Side-chain edits in a minibinder designed against a Streptomyces RICIN domain-containing protein

The target is a RICIN domain-containing protein from Streptomyces.

Target sequence: MFNAVMQGWKRKTGSRARMWVIGAAFVTASAAMTSPASASTSGWFGLETYYNNGAGLSVDFCLDSNANKQVYVNLCQVPGNKNQDWTWQAYSGDYYQIKDEATGYCLDSNASGQVYTNPCQTPGNLYQDWYMPGKPGTTFVQDRATGRELALDDPSPNAPVHTTPPNGSDWNLIQ

Starting binder sequence: MKKKKFYVVDAEKLSENITRFTLESDGEYVMIRIDSHFDVSDIEKDDWVELGSDNPPPGPNLVGVELKYIKKIKEKQ

Backbone model:
Amino acid sequence: MFNAVMQGWKRKTGSRARMWVIGAAFVTASAAMTSPASASTSGWFGLETYYNNGAGLSVDFCLDSNANKQVYVNLCQVPGNKNQDWTWQAYSGDYYQIKDEATGYCLDSNASGQVYTNPCQTPGNLYQDWYMPGKPGTTFVQDRATGRELALDDPSPNAPVHTTPPNGSDWNLIQ
Amino acid sequence: MKKKKFYVVDAEKLSENITRFTLESDGEYVMIRIDSHFDVSDIEKDDWVELGSDNPPPGPNLVGVELKYIKKIKEKQ
Repeated sequence: MFNAVMQGWKRKTGSRARMWVIGAAFVTASAAMTSPASASTSGWFGLETYYNNGAGLSVDFCLDSNANKQVYVNLCQVPGNKNQDWTWQAYSGDYYQIKDEATGYCLDSNASGQVYTNPCQTPGNLYQDWYMPGKPGTTFVQDRATGRELALDDPSPNAPVHTTPPNGSDWNLIQ
Repeated sequence: MKKKKFYVVDAEKLSENITRFTLESDGEYVMIRIDSHFDVSDIEKDDWVELGSDNPPPGPNLVGVELKYIKKIKEKQ
């Protein structure tokens, strides 16, 4: 059935219907959905990007959000700006919900790579489940539903955040 | 030469040659990294610093600033 086991499903059409079915047991890693009640850590993380024109100074940007559910980066503001404070909560194995402290909303996305926040949904919304294997420290942030990674094009104040296919984009958790 | 003073809210050595500072001025914060262009080994949390540049002069967020110096100062200077 389509694409040897190695290939999995639907690179061209694959994402459309590839629910197959490769060693389903492994794909059903959500069997770990029997995970205990979530444990959370309070903190915030910023994108490790900077602007440097060779003068020895760089400026950091942090993931930010607002009551209108928009997600972007902005100049890091520590302490005192809870819109840049995100907590993560273990939900299922290595997947986390990432919640904005100011709004209580969870980081969310869609198949088009748009990134925003919404009320936290548990269980059943894989777009709010994120994989962060390098935390604490430098990590990529990957959407469970799509396999796409959190990224931005150009680090500047209010720059919007989206997802891209995996490309090695890294974020650093800072507190 | 233009200059601006900042309070050092935090200082973290990221590597042998890079220190991250959280600076504050007039209730606004900016996090920066200083590399081996400058010797910042004597600058710590709760110090005051002065940053100097010509083009552009140091603004509140320091984006694009071509730094000429960063030095520890007394808070009243």

All structures and outcomes here are computed predictions, and no binding has been measured.

In the p.Arg20Tyr variant, the interaction with the target is predicted to be weakened. Binder Arg20, on the second strand, forms a salt bridge with target Glu48, whereas tyrosine only grazes target Asp60. An uncharged ring cannot replace the ion pair, which probably explains the loss. The starting design remains the parent sequence.

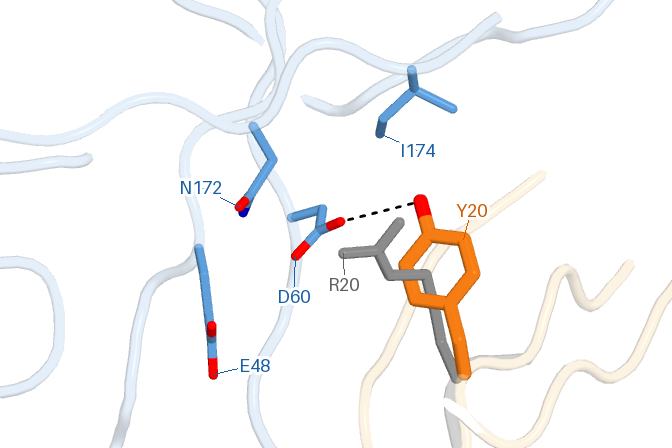
p.Arg20Tyr near target Glu48, Asp60, Asn172 and Ile174, with the old side chain in gray, the new one in orange and target residues in blue. These views use one predicted model apiece and draw its polar contacts as dashes; the text counts only contacts that most of the models share.

The p.Arg33Ala variant, compared with the parent sequence, is judged worse in predicted binding. On the binder's third strand, Arg33 lies against target Glu48 and Asp60 and forms salt bridges with both. Alanine keeps only the backbone hydrogen bond to target Ser58. The strands still pair here, so the cost appears to come from removing the long, positive side chain.

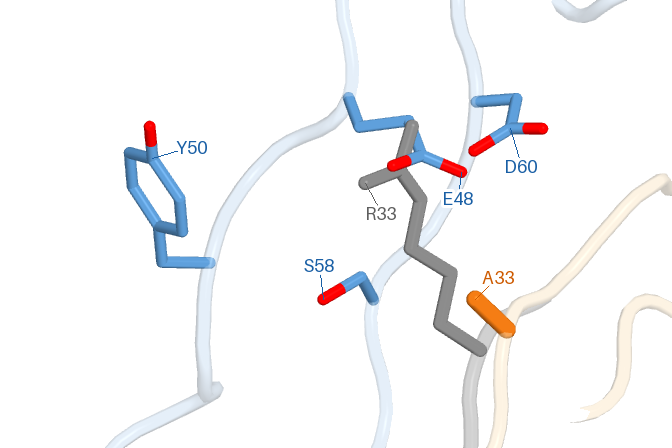
p.Arg33Ala with target Glu48, Tyr50, Ser58 and Asp60.

If p.Met31Leu/p.Phe38Tyr/p.Glu66Ile/p.Gln77Leu is introduced, the expected result is a large impairment of binding. No reliable bound arrangement emerges. In the parent sequence, Met31 on the third strand pairs its backbone with target Asp60 and rests against Asp60, Cys76 and Ile174. Among the binder's loop residues, Phe38 covers target Gly56, Glu66 grazes target Asn53, and Gln77 makes no stable contact. Branched leucine may fit less well than flexible methionine, but no edit can be singled out.

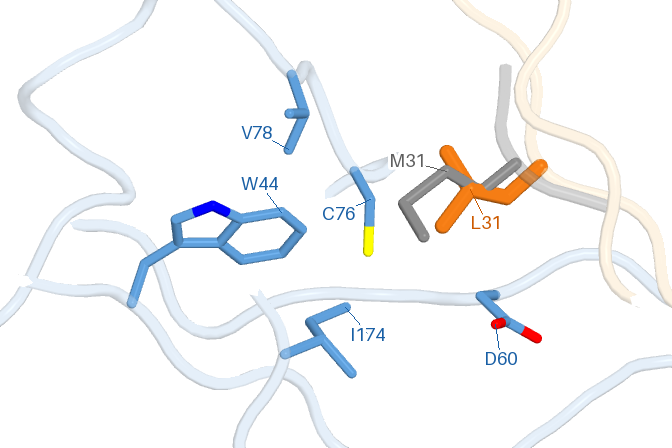
p.Met31Leu overlaid on the parent's pose, with target Trp44, Asp60, Cys76, Val78 and Ile174.

Versus the parent sequence, p.Phe21Leu/p.Ser25Pro/p.Ile32Val/p.His37Arg is predicted to bind worse. Binder positions 21 and 25, on the second strand, stay clear of the target. Val32 keeps isoleucine's contact with target Leu57 and adds Val59. Loop residue Arg37 retains histidine's hydrogen bond to the target Gly54 backbone and its contacts with Ala55 and Gly56, and now also lies against Gly54. These contacts do not explain the decline. Proline may disturb the binder's strand, though that edit is not tested alone.

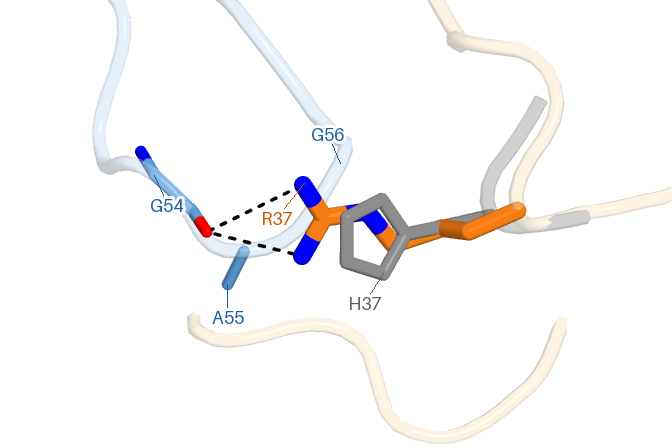
p.His37Arg, with the parent overlaid on the variant's pose, beside target Gly54, Ala55 and Gly56.

In the p.Tyr29Glu/p.Ile32Trp/p.Arg33Tyr/p.Leu62Gln variant, the modelled interaction is greatly weakened. The binder has no dependable placement on the target. The edits remove the charge of Arg33 and put a bulky ring where Ile32 meets target Leu57. They also change two light contacts, binder Tyr29 along target Cys76 to Pro79 and binder Leu62 beside target Leu57 and Val59. Losing the salt bridges plausibly contributes, but the individual effects cannot be separated.

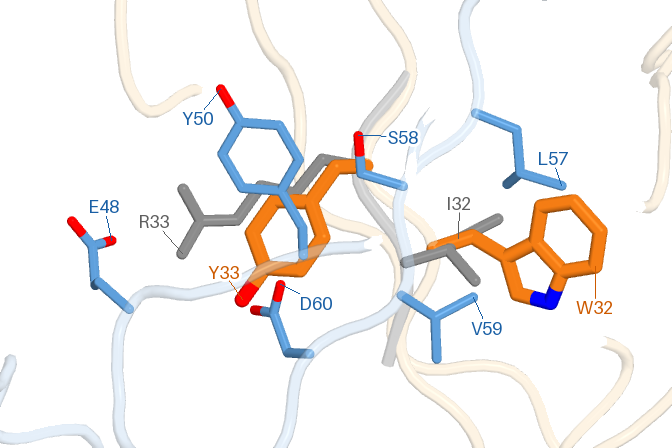
p.Arg33Tyr and p.Ile32Trp overlaid on the parent's pose, with target Glu48, Tyr50, Leu57, Ser58, Val59 and Asp60.

The p.Arg20Gln/p.Tyr29Glu/p.Arg33Tyr/p.Leu62Ile variant, set against the parent sequence, is judged far worse in computed binding. Again the complex is unresolved. Both binder arginines that pair with target Glu48 become neutral, the lightly engaged Tyr29 becomes acidic, and Leu62 changes shape. Poorer charge matching with target Glu48 and Asp60 is a reasonable explanation, although any of the edits could contribute.

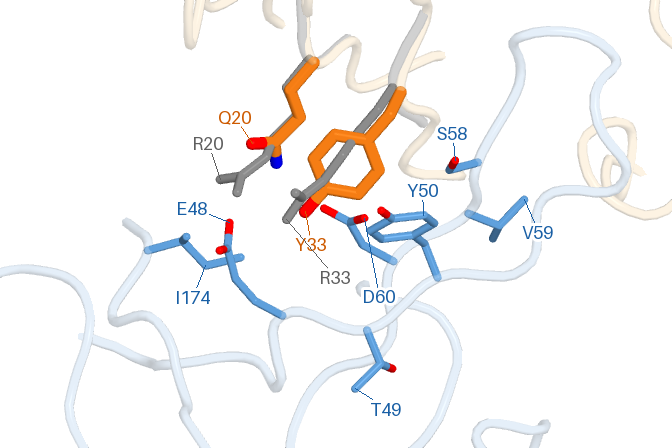
p.Arg33Tyr and p.Arg20Gln overlaid on the parent's pose, with target residues including Glu48, Tyr50, Ser58 and Asp60.

If p.Phe38Val is introduced, the prediction for binding is severe impairment. The ring of binder Phe38 lies on target Gly56, and with valine no credible docked structure is obtained. Glycine leaves its backbone exposed to a broad, flat partner. Valine may be too short to cover that surface or to support the binder's own loop.

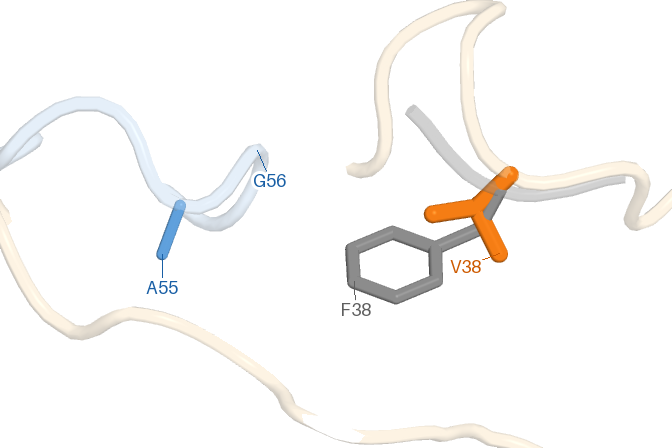
p.Phe38Val overlaid on the parent's pose, with target Ala55 and Gly56.

Versus the parent sequence, p.Leu62Val is expected to bind far worse. Binder Leu62 only brushes target Leu57 and Val59, yet the valine variant yields no trustworthy complex. Such light contact does not account for so large an effect. Leucine may instead shape the loop that presents binder Asn61 to target Leu75 and binder Val63 to target Val59.

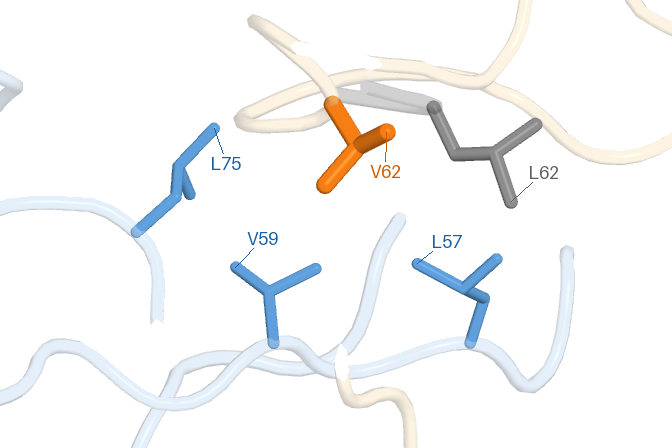
p.Leu62Val with target Leu57, Val59 and Leu75.

In the p.Leu67Trp variant, the predicted interaction is much weakened. Loop residue Leu67 joins binder Ile32, Ile34 and Val65 in a nonpolar cluster around target Leu57. With tryptophan, the binder's position becomes uncertain. The large, rigid ring probably overfills a site suited to leucine. The parent sequence is still the starting design.

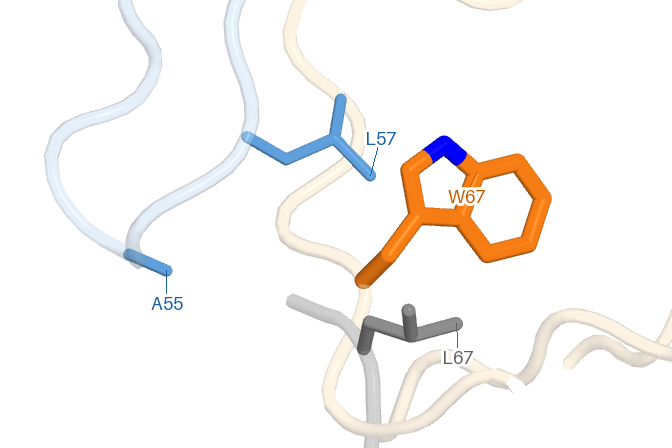
p.Leu67Trp with target Ala55 and Leu57.

The p.Ser36Lys variant, assessed against the parent sequence, is judged better in predicted binding. Neither serine nor lysine at this binder loop position makes a lasting contact with the target, so the gain has no direct explanation at the interface. A change in loop conformation or a longer-range effect of the positive charge is possible. Lys36 is carried forward into the parent sequence.

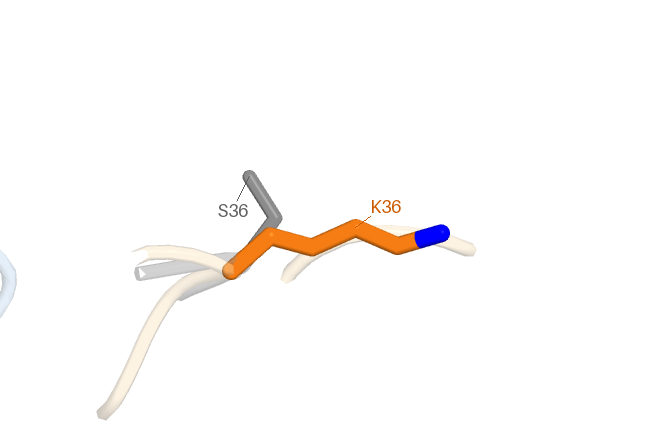
p.Ser36Lys, with no target residue near enough to be drawn.

If p.Arg20Gly is introduced, binding is expected to be strongly impaired. The side chain that reaches target Glu48 is gone, and no convincing complex forms. Like tyrosine, glycine cannot supply the salt bridge. It also tends to destabilize strands, which may explain why this outcome is more severe. The edit is discarded.

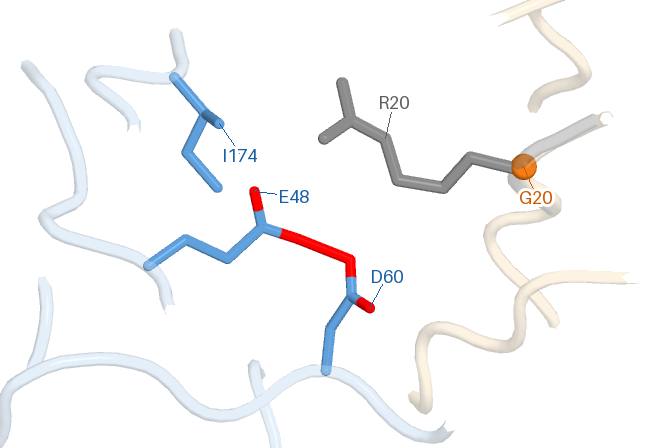
p.Arg20Gly overlaid on the parent's pose, with target Glu48, Asp60 and Ile174.

Versus the parent sequence, p.Arg33Ile is modelled to bind worse. Isoleucine keeps the backbone bond to target Ser58 and sits against target Tyr50 and Asp60, while binder Met31 gains contact with target Val78. The salt bridges to Glu48 and Asp60 are lost, however. Together with the alanine result, this suggests that position 33 needs positive charge and that nonpolar packing does not compensate. Arg33 stays.

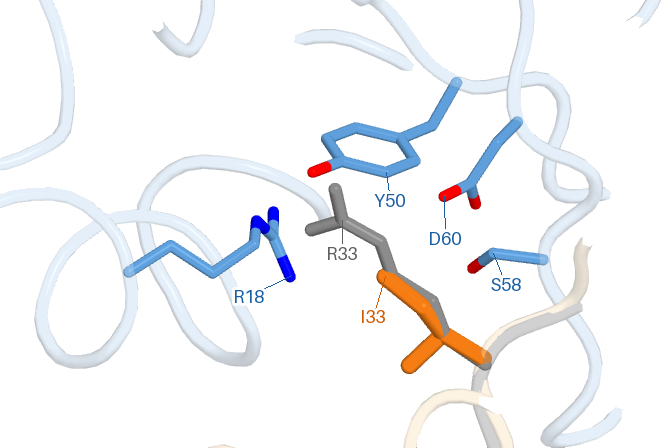
p.Arg33Ile, with the parent overlaid on the variant's pose, beside target Arg18, Tyr50, Ser58 and Asp60.

In the p.Lys5Arg/p.His37Thr/p.Pro60Val/p.Val63Thr variant, the interaction is predicted to be strengthened. Binder position 5, on the first strand, remains away from the interface. In the binder's loops, Thr37 only skims target Ala55 and Gly56, where histidine lay firmly, and Val60 makes a faint new contact with target Leu75. Thr63, similar in shape to valine but more polar, keeps contact with target Tyr51 and Phe61 and loses Val59. The contacts offer no clear reason for the gain, and no single edit can be credited. All four enter the parent sequence.

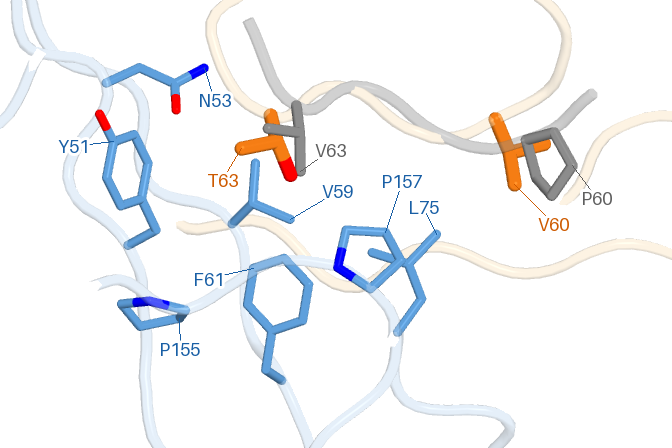
p.Val63Thr and p.Pro60Val with target residues including Tyr51, Val59, Phe61 and Leu75.

The p.Thr22Asn variant, weighed against the parent sequence, is judged better in computed binding. On the binder's second strand, Thr22 only just reaches target Val78, whereas asparagine forms a hydrogen bond to that residue's backbone. Binder Met31 also gains contact with Val78. The longer amide side chain probably helps secure this target loop, and Asn22 is retained.

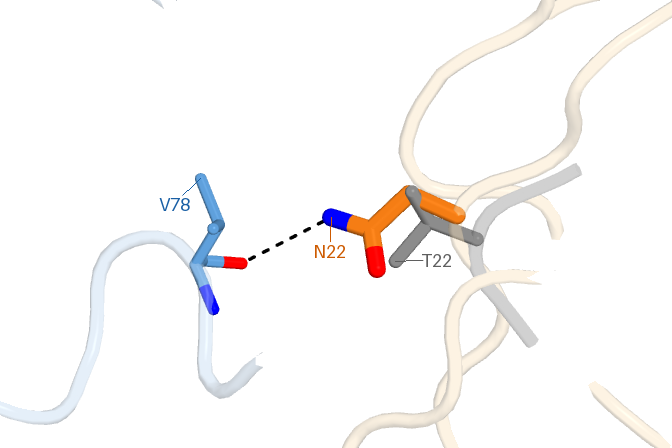
p.Thr22Asn with target Val78.

If p.Leu67Ser is introduced, the predicted effect on binding is a large impairment. Serine gives up leucine's contact with target Leu57 and makes a backbone hydrogen bond to target Asn53. Binder Phe38 gains contact with Leu57, and binder Val65 with target Tyr51. Meanwhile, binder Met31, Asn61 and Thr63 lose their contacts with target Cys76, Leu75 and Tyr51, respectively. Since both a small polar residue and tryptophan fare badly, this site appears to need a medium-sized nonpolar side chain. Leu67 is kept.

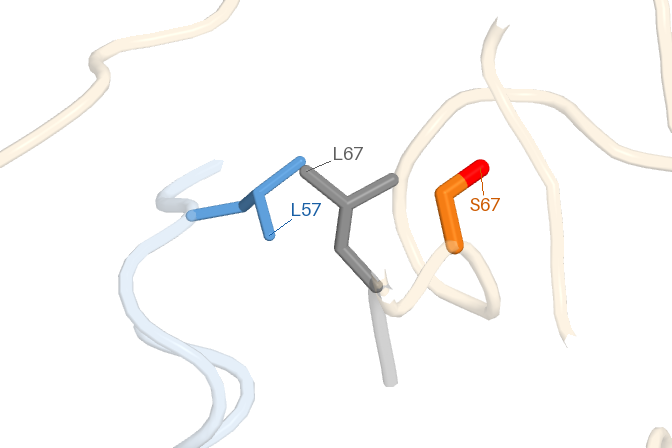
p.Leu67Ser, with the parent overlaid on the variant's pose, beside target Leu57.

The best design overall carries p.Lys5Arg/p.Thr22Asn/p.Ser36Lys/p.His37Thr/p.Pro60Val/p.Val63Thr. It is predicted to bind far better than the starting design, and its interface is modelled with confidence.

Final binder sequence: MKKKRFYVVDAEKLSENITRFNLESDGEYVMIRIDKTFDVSDIEKDDWVELGSDNPPPGVNLTGVELKYIKKIKEKQ

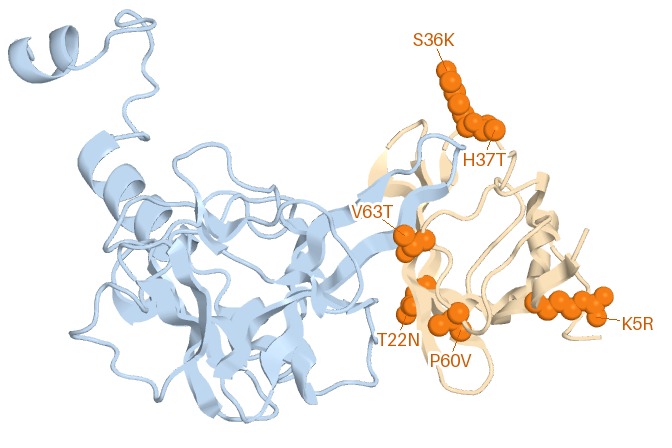
The final complex, with the target in pale blue, the binder in pale orange and side chains that differ from the start as orange spheres.

For this target, the predictions favor a binder strand whose backbone pairs through Met31, Arg33 and Asp35 with target Asp60, Ser58 and Gly56. They favor long, positive side chains beside it, with binder Arg20 reaching target Glu48 and Arg33 reaching both Glu48 and Asp60. Target Leu57 is covered by the aliphatic binder residues Ile32, Ile34 and Leu67, and target Gly56 by the ring of Phe38. At the target loop around Val78, a hydrogen-bonding amide at binder position 22 is preferred, with Tyr29 and Met31 packing nearby. Binder Asn61 and Thr63 add contacts with target Leu75 and Tyr51.

The predictions argue against neutral replacements for either arginine, a much larger or a small polar residue at binder position 67, and valine in place of Phe38 or Leu62. They also favor keeping Lys36 and Leu62 despite their absent or light contact with the target, so contact alone is an incomplete guide to which positions matter.